An arginine on a surface loop marks this site on a Clostridia dinitrogenase iron-molybdenum cofactor biosynthesis domain-containing protein. The site also includes glycine-rich stretches, the starts of two helices and a proline-containing tail.

Target sequence, possibly one domain of the protein: MLIAVTSTGNALDSFIDERFGRCKYFIIINPQTKEYEAIENEYSNSAHGTGVQVAQFIVDKGVSAIITGYVGPNAISILNEAGIEIYSANSISVKEALENYFQGKLHKVSSPIKPHKNQ

Starting minibinder, 93 residues: MEEILKFLTKEVLEFIRSGNEDDADYYIKLIYFWLDDQDNFSDLLYELFKRVFKEANKKEKEKLLEFIKEYFKWANLSEEFYIDFVKRLKKLN

A model of the two together, with the target as the first chain:
Amino acid sequence: MLIAVTSTGNALDSFIDERFGRCKYFIIINPQTKEYEAIENEYSNSAHGTGVQVAQFIVDKGVSAIITGYVGPNAISILNEAGIEIYSANSISVKEALENYFQGKLHKVSSPIKPHKNQ
Amino acid sequence: MEEILKFLTKEVLEFIRSGNEDDADYYIKLIYFWLDDQDNFSDLLYELFKRVFKEANKKEKEKLLEFIKEYFKWANLSEEFYIDFVKRLKKLN
């Protein structure tokens, strides 16, 4: 079982990067062994759209779940069709997000969630 | 896609006319949500801001240019892309 996390850096104490397609790093972790790899996102600053390409990259990694911030509707469709669960997190570290994931505290994203205005 | 562009154009016009700068984050993420996972993202982004630019008055155009700068910074888009993008918009006058 592998979990992907979008991150601002290459370590577990790095913060979640809220930008699914434009995150700085992907953390791919085996939660049983605690072994992980950090992969720089080659699409981070692309002038082309990134969400579909990053979604395919994540599918190719064979993860069961991804923890990230904002994901577009096309990327959500690709991840859902591959059976990859999507969880939202922001403003916390990768390590904290993983802990919250295992405690069942993260919100599961099953359909496009539009940004909402401050009310 | 046309319906999405119509929607986003209306939203961005509302933002630049409202004077409520605190809402910029919402509108940046709204554009990102709809457009950033599209293969033709750069063309769509230009089309969106072209539509807004053409309907905006001089003061609104200035606010739009500041918003575009914020979007490019948040989305990690290159300075070269930004400079060319703004140059193309300004030729519409």
């Amino acid at each position: 079982m592998l979990i992907a996390v979008t991150s601002t850096g290459n370590a577990l104490d790095s913060f979640i990067d809220e930008r699914f397609g434009r995150c700085k790093y992907f953390i791919i972790i085996n939660p049983q062994t605690k072994e992980y790899e950090a992969i720089e996102n080659e699409y981070s600053n692309s002038a082309h759209g990134t969400g579909v390409q990053v979604a395919q990259f994540i599918v190719d990694k064979g993860v069961s779940a991804i923890i990230t911030g904002y994901v577009g509707p096309n990327a959500i469709s690709i991840l859902n069709e591959a059976g990859i669960e999507i969880y939202s997190a922001n403003s916390i570290s990768v390590k904290e997000a993983l802990e919250n994931y295992f405690q069942g505290k993260l919100h599961k994203v099953s359909s496009p969630i539009k940004p909402h205005k401050n009310q | 896609m046309e319906e999405i562009l119509k929607f986003l154009t209306k939203e961005v016009l509302e933002f630049i006319r409202s004077g409520n700068e605190d809402d910029a984050d919402y509108y940046i993420k709204l554009i990102y949500f709809w457009l950033d996972d599209q293969d033709n993202f750069s063309d769509l982004l230009y089309e969106l801001f072209k539509r807004v630019f053409k309907e905006a008055n001089k003061k609104e155009k200035e606010k739009l240019l500041e918003f575009i700068k914020e979007y490019f910074k948040w989305a990690n888009l290159s300075e070269e892309f930004y400079i060319d993008f703004v140059k193309r918009l300004k030729k519409l006058n």

All structures and binding effects described here are computed, not measured.

The binder's second helix supplies much of the starting interface. Its Tyr26, Tyr27 and Phe33 meet the target's tail, while its Lys29 and Asp36 form salt bridges with target Glu18 and the loop arginine, Arg22, respectively. Each design is made from and compared with the reference, the best design so far, beginning with the starting binder. Edits carry forward only when a design becomes the reference.

What do Asp23Asn and Asp39Gly do together?

Result: Predicted binding is unchanged, and the starting binder remains the reference. Binder position 23, in the second helix, has no lasting target contact in either form. Loop position 39 only grazes target Gly49 before and after, so neither edit removes a substantial interaction.

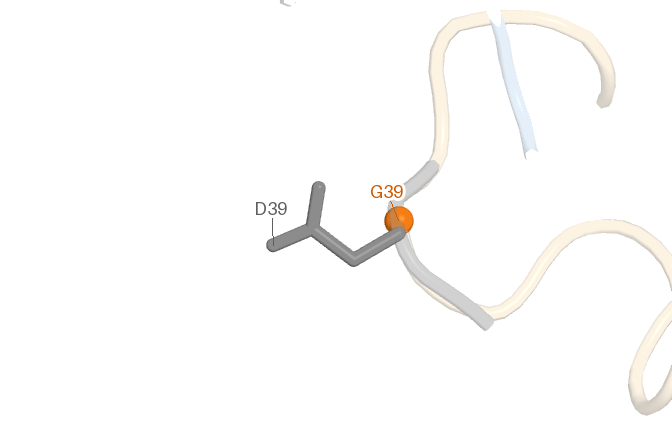
Asp39Gly is shown with the old side chain gray and the new residue orange; target residues, blue in close-ups, are too distant to appear here. Only one of the repeated predictions is pictured each time, with dashes for its possible hydrogen bonds; the discussion ignores those that don't recur across predictions.

How does the binder fare with Phe33Ile and Ser78Asp?

Result: It comes out far ahead in the prediction and becomes the reference. Binder Phe33 lies against target Gly72, Pro73 and the tail from Pro112 to Pro115, whereas Ile33 sits among target Tyr70, Pro112 and Pro115. A compact aliphatic side chain may fit between these rings better. In a binder loop, Asp78 gains a faint contact with target Asn45, and elsewhere binder Asp22 and Asp23 now reach the tail. Neither edit can take sole credit.

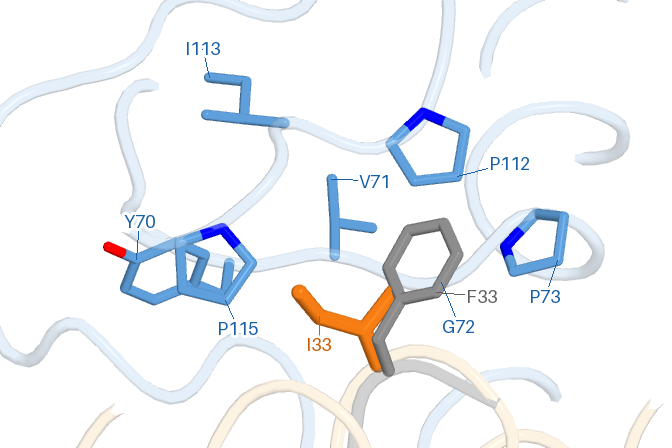
Phe33Ile is shown with target residues including Tyr70, Pro73, Pro112 and Pro115.

What follows from Phe81Leu?

Result: The edit is predicted to be tolerated, and the reference stands. In the binder's fifth helix, Phe81 rests on target Ala47, which the smaller leucine only brushes. Binder Asn76 gains contact with target Asn45, possibly offsetting that loss.

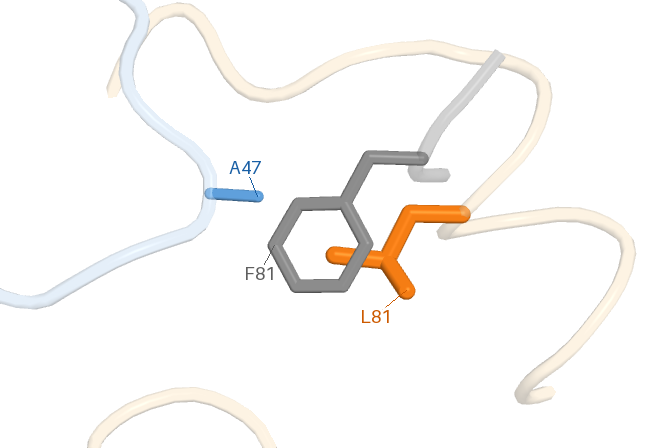
Phe81Leu appears beside target Ala47.

What is the effect of Asp37Ser?

Result: Predicted binding is greatly reduced, so Asp37 stays. This binder loop residue nestles against target Gly51, Gly72 and Asn74 and hydrogen bonds to the backbone of Asn74 and Ala75. Serine keeps only the Gly51 contact. The first turn of a helix exposes backbone NH groups that suit a carboxylate, and serine probably lacks the reach and charge to cap this target helix.

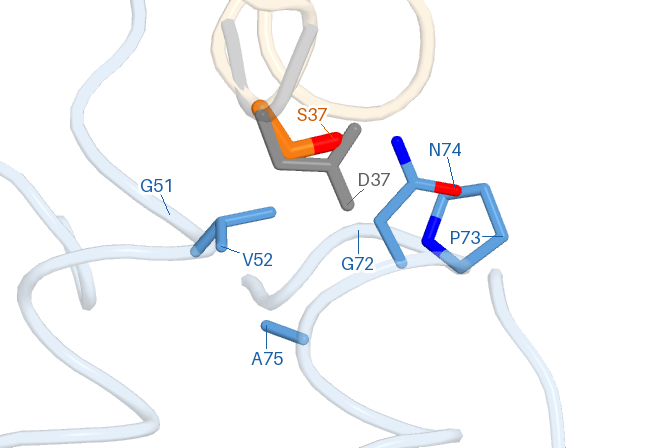
Asp37Ser is shown with target Gly51, Val52 and Gly72 through Ala75.

Where does a design with Tyr26Leu and Leu77Gln land?

Result: It scores below the reference and is set aside. Binder Tyr26 lies along target Pro115, His116 and Lys117, but leucine holds none of them, and binder residues 22, 23 and 27 also lose interactions with the tail. Binder Gln77 replaces leucine's packing against target Arg22 with a hydrogen bond. A looser hold on the tail is a plausible cause, though the two edits are not separated.

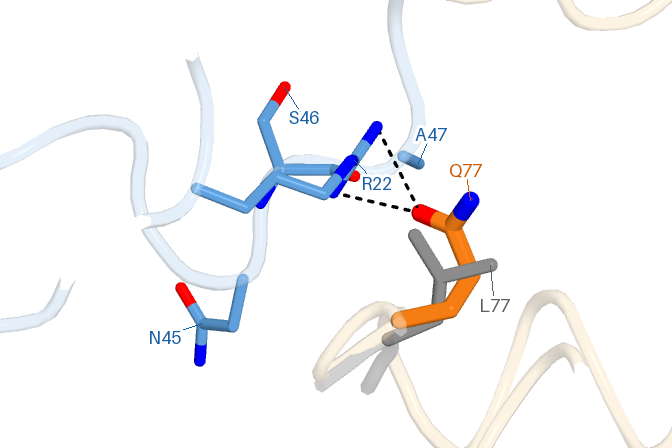
Leu77Gln appears with target Arg22, Asn45, Ser46 and Ala47.

What happens with Asp36Phe and Ala75Ser?

Result: The pair is predicted to be severely damaging and is dropped. In the reference, binder Asp36 forms a salt bridge with target Arg22 and hydrogen bonds with target Thr50, while binder Ala75 only skims target Arg19, Arg22 and Ser44. The edited binder cannot be placed reliably, so its contacts are unknown. Putting a bulky nonpolar ring where an acid has polar partners seems the likelier problem, but Ala75Ser may contribute.

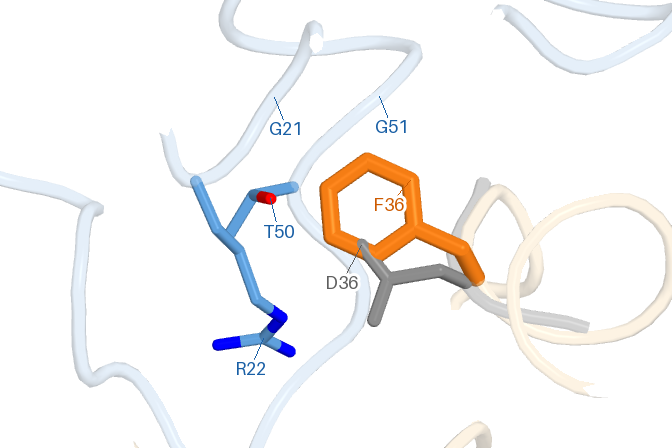
Asp36Phe is shown with target Gly21, Arg22, Thr50 and Gly51.

How do Trp34Tyr and Leu77Ile compare with the reference?

Result: They come out about level in the prediction and are not kept. Binder Trp34 touches target Pro73, whereas tyrosine makes only a glancing contact with target Lys114. Binder Ile77 leans on target Arg22 as leucine does. The tryptophan's contact therefore looks dispensable.

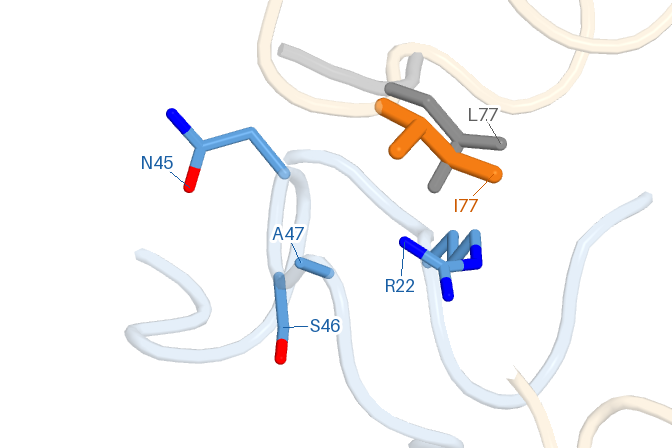
Leu77Ile appears near target Arg22 and Asn45 through Ala47.

What does Lys29Tyr do?

Result: Affinity is expected to stay about the same, and Lys29 remains. The binder's salt bridge to target Glu18 becomes a hydrogen bond, and the ring preserves contact with target Tyr70 and Pro115. Both side chains offer a nonpolar body and a polar tip, which may explain the even trade. Binder Glu14 also gains a salt bridge to target Lys117.

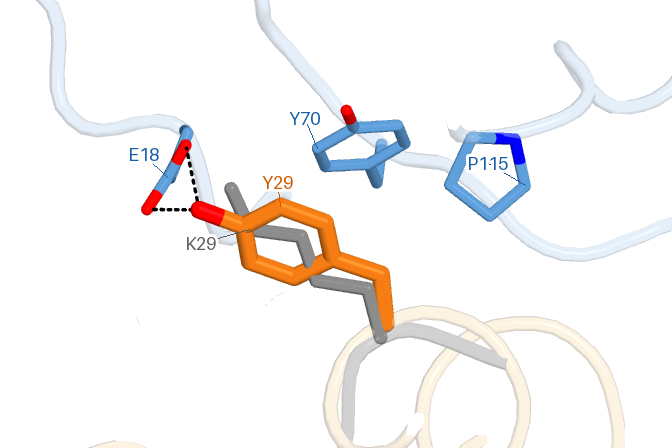
Lys29Tyr is shown among target Glu18, Tyr70 and Pro115.

What comes of combining Asp22Leu and Tyr27His?

Result: The pair is predicted to be tolerated, without displacing the reference. Binder residue 22 gives up a backbone hydrogen bond to target Asn118 for a light touch on Lys117. Binder His27 loses the tyrosine's hydrogen bond and packing with that lysine. These contacts near the target's chain end apparently matter little, or a new one between binder Leu30 and target Pro115 compensates.

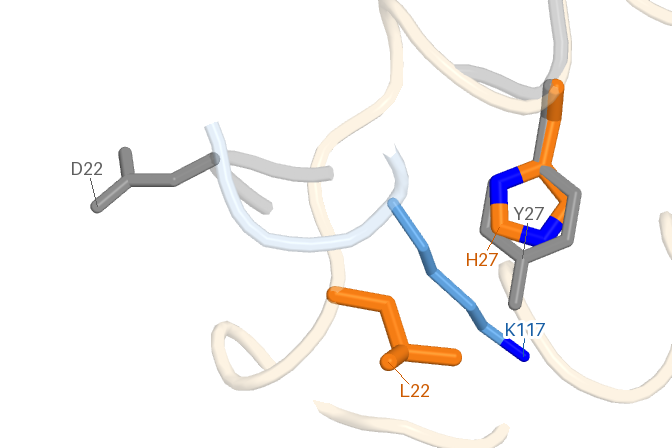
Asp22Leu and Tyr27His are shown with target Lys117, the old binder overlaid on the new pose.

How does the design respond to Asp23Thr and Ile33Leu?

Result: Predicted binding is essentially unchanged, so neither edit carries forward. Binder Thr23 loses the aspartate's contact with target Lys117. Binder Leu33 still meets target Tyr70 and Pro112, while binder Leu30 takes over the contact with target Pro115. Another aliphatic side chain of the same size seems to serve at position 33.

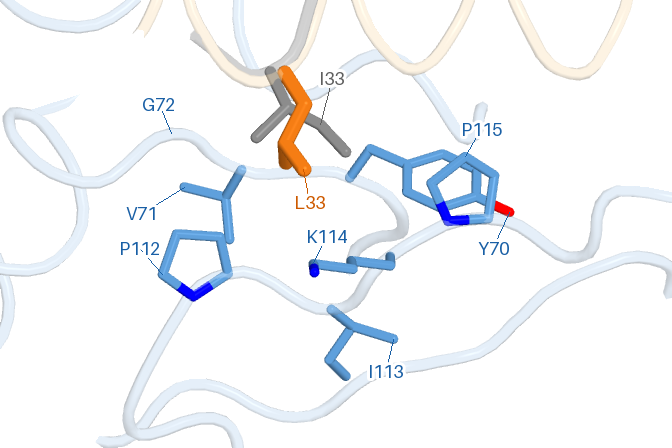
Ile33Leu appears with target Tyr70 through Gly72 and Pro112 through Pro115.

What is the outcome of Phe41Ile?

Result: The edit is expected to reduce affinity and is discarded. From the binder's third helix, both side chains contact target His48 and Gly49, so the partners alone do not explain the decline. A flat ring may cover this loop better. Among other shifts, binder Tyr32 loses contact with target Tyr70, and binder Trp74 loses its hydrogen bond to target Glu18.

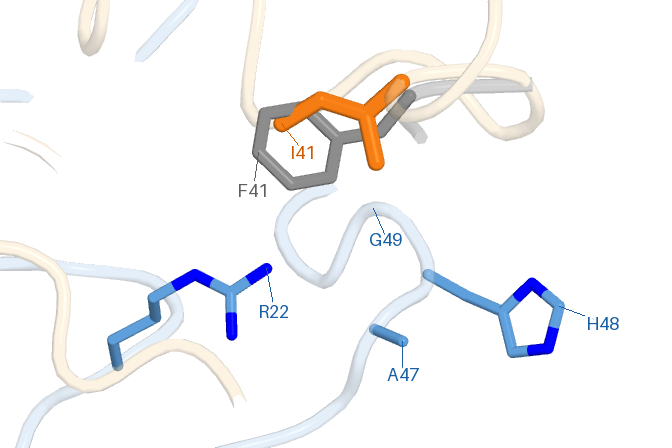
Phe41Ile is shown with target Arg22, Ala47, His48 and Gly49.

Where do Asp22Glu and Ile33Trp leave the binder?

Result: It falls far behind in the prediction, and the reference holds. Binder residue 22 loses its backbone hydrogen bond to target Asn118. Binder Trp33 spreads over target Pro73 and Pro112 through Pro115 and hydrogen bonds to the Ile113 backbone, but leaves Tyr70. Binder Asp37 also loses a hydrogen bond to target Asn74. The large ring may disturb the neighboring fit despite its own added contacts, although its effect is not isolated.

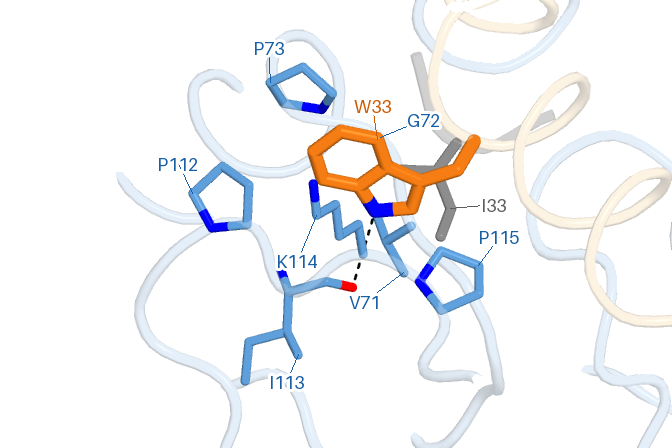
Ile33Trp appears with target Val71 through Pro73 and Pro112 through Pro115.

What about Ile33His alone?

Result: This design scores far below the reference, so Ile33 stays. Histidine hydrogen bonds to the backbone of target Val71 and Ile113 but gives up target Tyr70 and Pro115. Those bonds probably fail to repay the cost of burying a polar ring. Phenylalanine, tryptophan and histidine all miss Tyr70, which both aliphatic residues reach, suggesting that shape matters too.

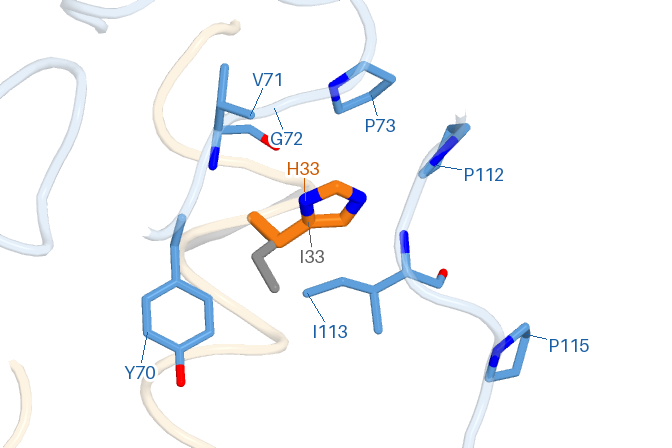
Ile33His is shown with target residues including Tyr70, Val71, Ile113 and Pro115.

What effect does Arg88Lys have?

Result: Predicted binding is unchanged, as is the reference. Neither side chain at this position in the binder's fifth helix engages the target consistently, and the positive charge is preserved.

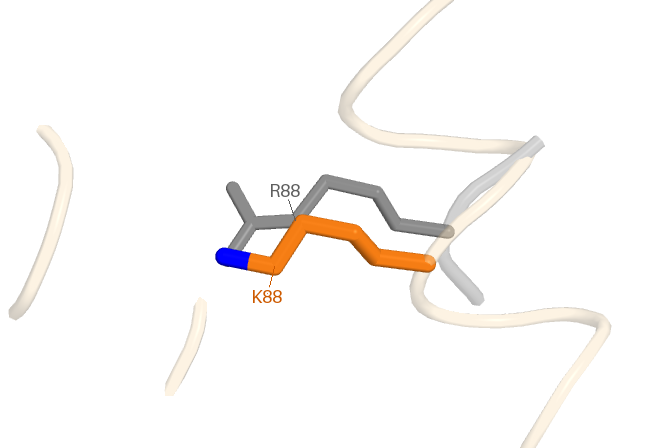
Arg88Lys is shown with no target residue near enough to draw.

How do Asp23Asn and Leu77Val fare together?

Result: The pair is predicted to be advantageous, and this design becomes the reference. Binder Asn23 keeps contact with target Lys117 and adds Asn118, hydrogen bonding to its backbone. Binder Val77 exchanges leucine's firmer contact with target Arg22 for light contacts with Arg22 and Asn45 through Ala47. The new hydrogen bond may help, but neither edit is isolated, and the earlier design containing Asp23Asn shows neither that bond nor a gain.

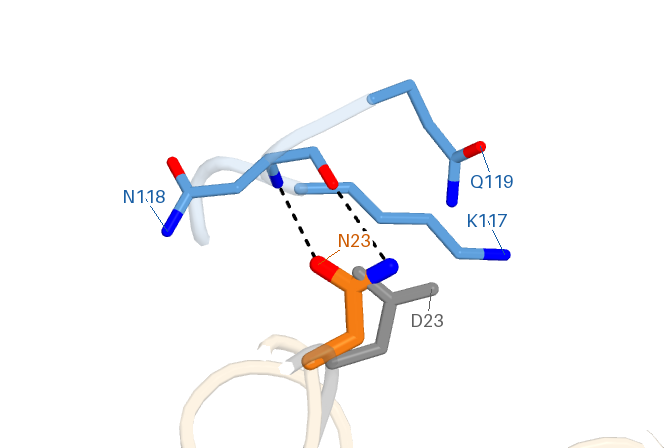
Asp23Asn appears beside target Lys117, Asn118 and Gln119.

What happens when Asp22Gly accompanies Asp39Gly?

Result: Predicted binding is reduced, and both aspartates stay. Binder residue 22 loses only a marginal contact with target Asn118, and binder residue 39 has no persistent partner in either form. The contacts do not account for the decline, though two glycines might make the binder too flexible.

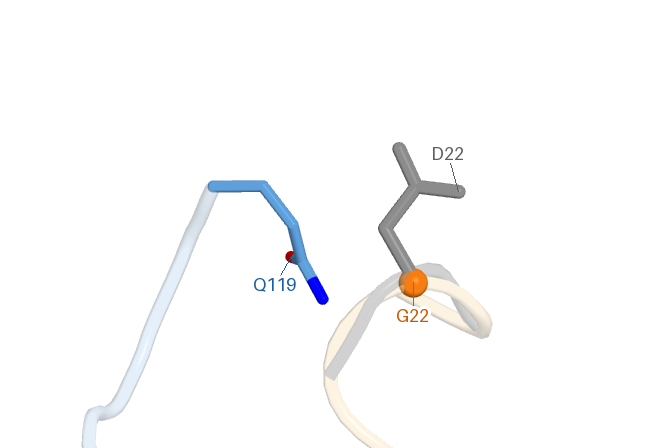
Asp22Gly is shown near target Gln119.

And what does Asp22Gly do by itself?

Result: It is predicted to be tolerated, though it is not adopted. The same faint contact with target Asn118 disappears. This points to Asp39Gly, or the two glycines together, as the source of the preceding loss. Since Asp39Gly is tolerated alongside Asp23Asn in the starting binder, any cost appears to depend on context.

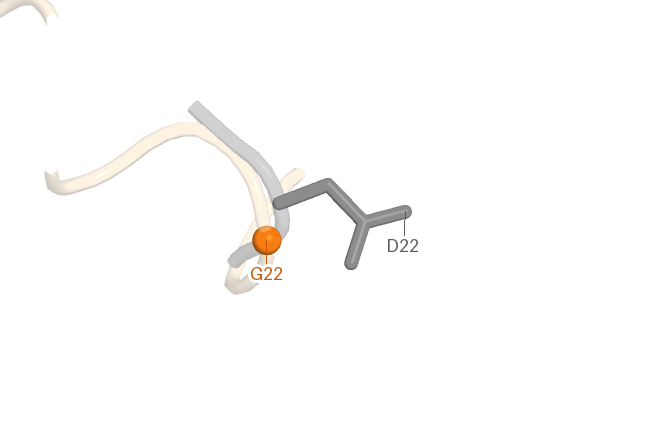
Asp22Gly is shown without target residues, none being close enough.

How does Glu3Lys affect the design?

Result: It scores about level with the reference and is not kept. Position 3, in the binder's first helix, makes no sustained target contact with either charge, which probably explains the indifference.

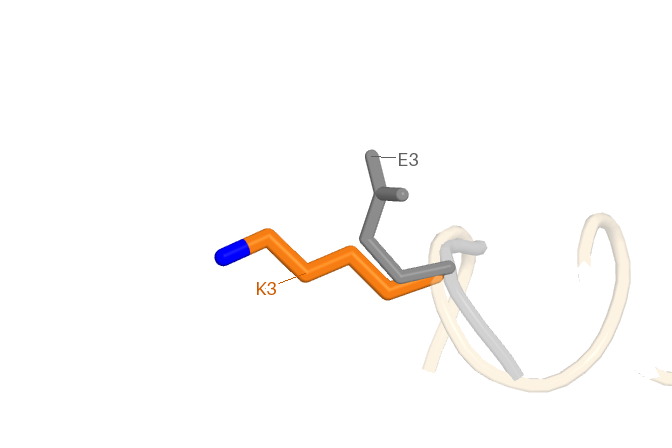
Glu3Lys appears with no target residue in drawing range.

What does Phe81Leu do now that the reference carries Asn23 and Val77?

Result: It is expected to enhance affinity and joins the reference. Binder Leu81 now sits against target Ala47, as phenylalanine does. Binder Asp78 also gains contact with Ala47, and binder Tyr32 adds a hydrogen bond to the backbone of target Arg22. Because the same edit is neutral in the earlier background, the smaller Val77 may be letting this region settle closer to the target.

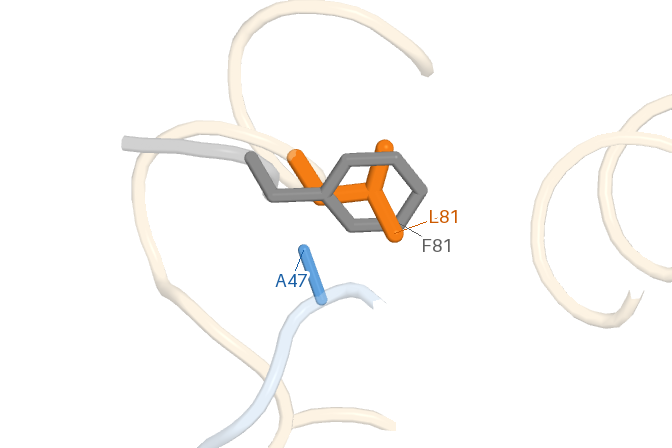
Phe81Leu is shown next to target Ala47.

This design is the best overall and comes out far ahead of the starting binder, with a confidently predicted interface. It carries Asp23Asn, Phe33Ile, Leu77Val, Ser78Asp and Phe81Leu.

Final sequence: MEEILKFLTKEVLEFIRSGNEDNADYYIKLIYIWLDDQDNFSDLLYELFKRVFKEANKKEKEKLLEFIKEYFKWANVDEELYIDFVKRLKKLN

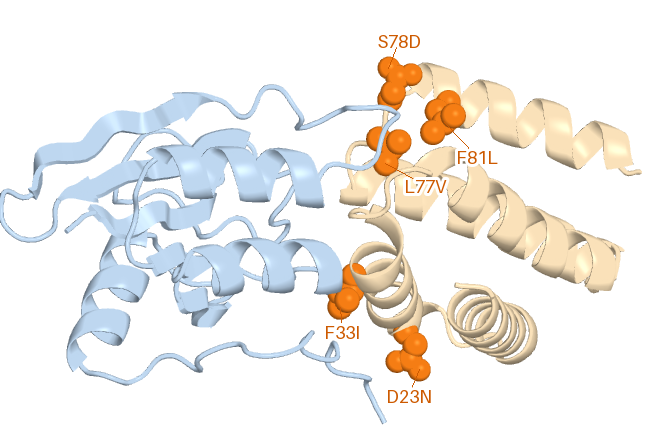
The whole final complex shows the target in pale blue and the binder in pale orange, with side chains that differ from the start as orange spheres.

Against this target, the predictions favor two aspartates at the end of the binder's second helix: Asp36 to engage target Arg22 and Thr50, and Asp37 to meet the backbone of target Asn74 and Ala75. The evidence is cleaner for Asp37, which is edited alone. At binder position 33 they favor isoleucine or leucine, lodged against target Tyr70 and Pro112. They prefer phenylalanine to isoleucine at binder position 41, over target His48 and Gly49, and probably tyrosine at binder position 26, along the tail.

Binder position 29 accepts lysine or tyrosine as a partner for target Glu18. Binder Tyr32 and Trp74 also hold the target's Glu18 to Arg22 loop in the model, though neither is tested by an edit. Around the edge, the predictions favor binder Asn23, Val77, Asp78 and Leu81 in combination. They argue against rings at position 33, shortening Asp37 to serine, a bulky nonpolar residue at 36, and glycines at both 22 and 39.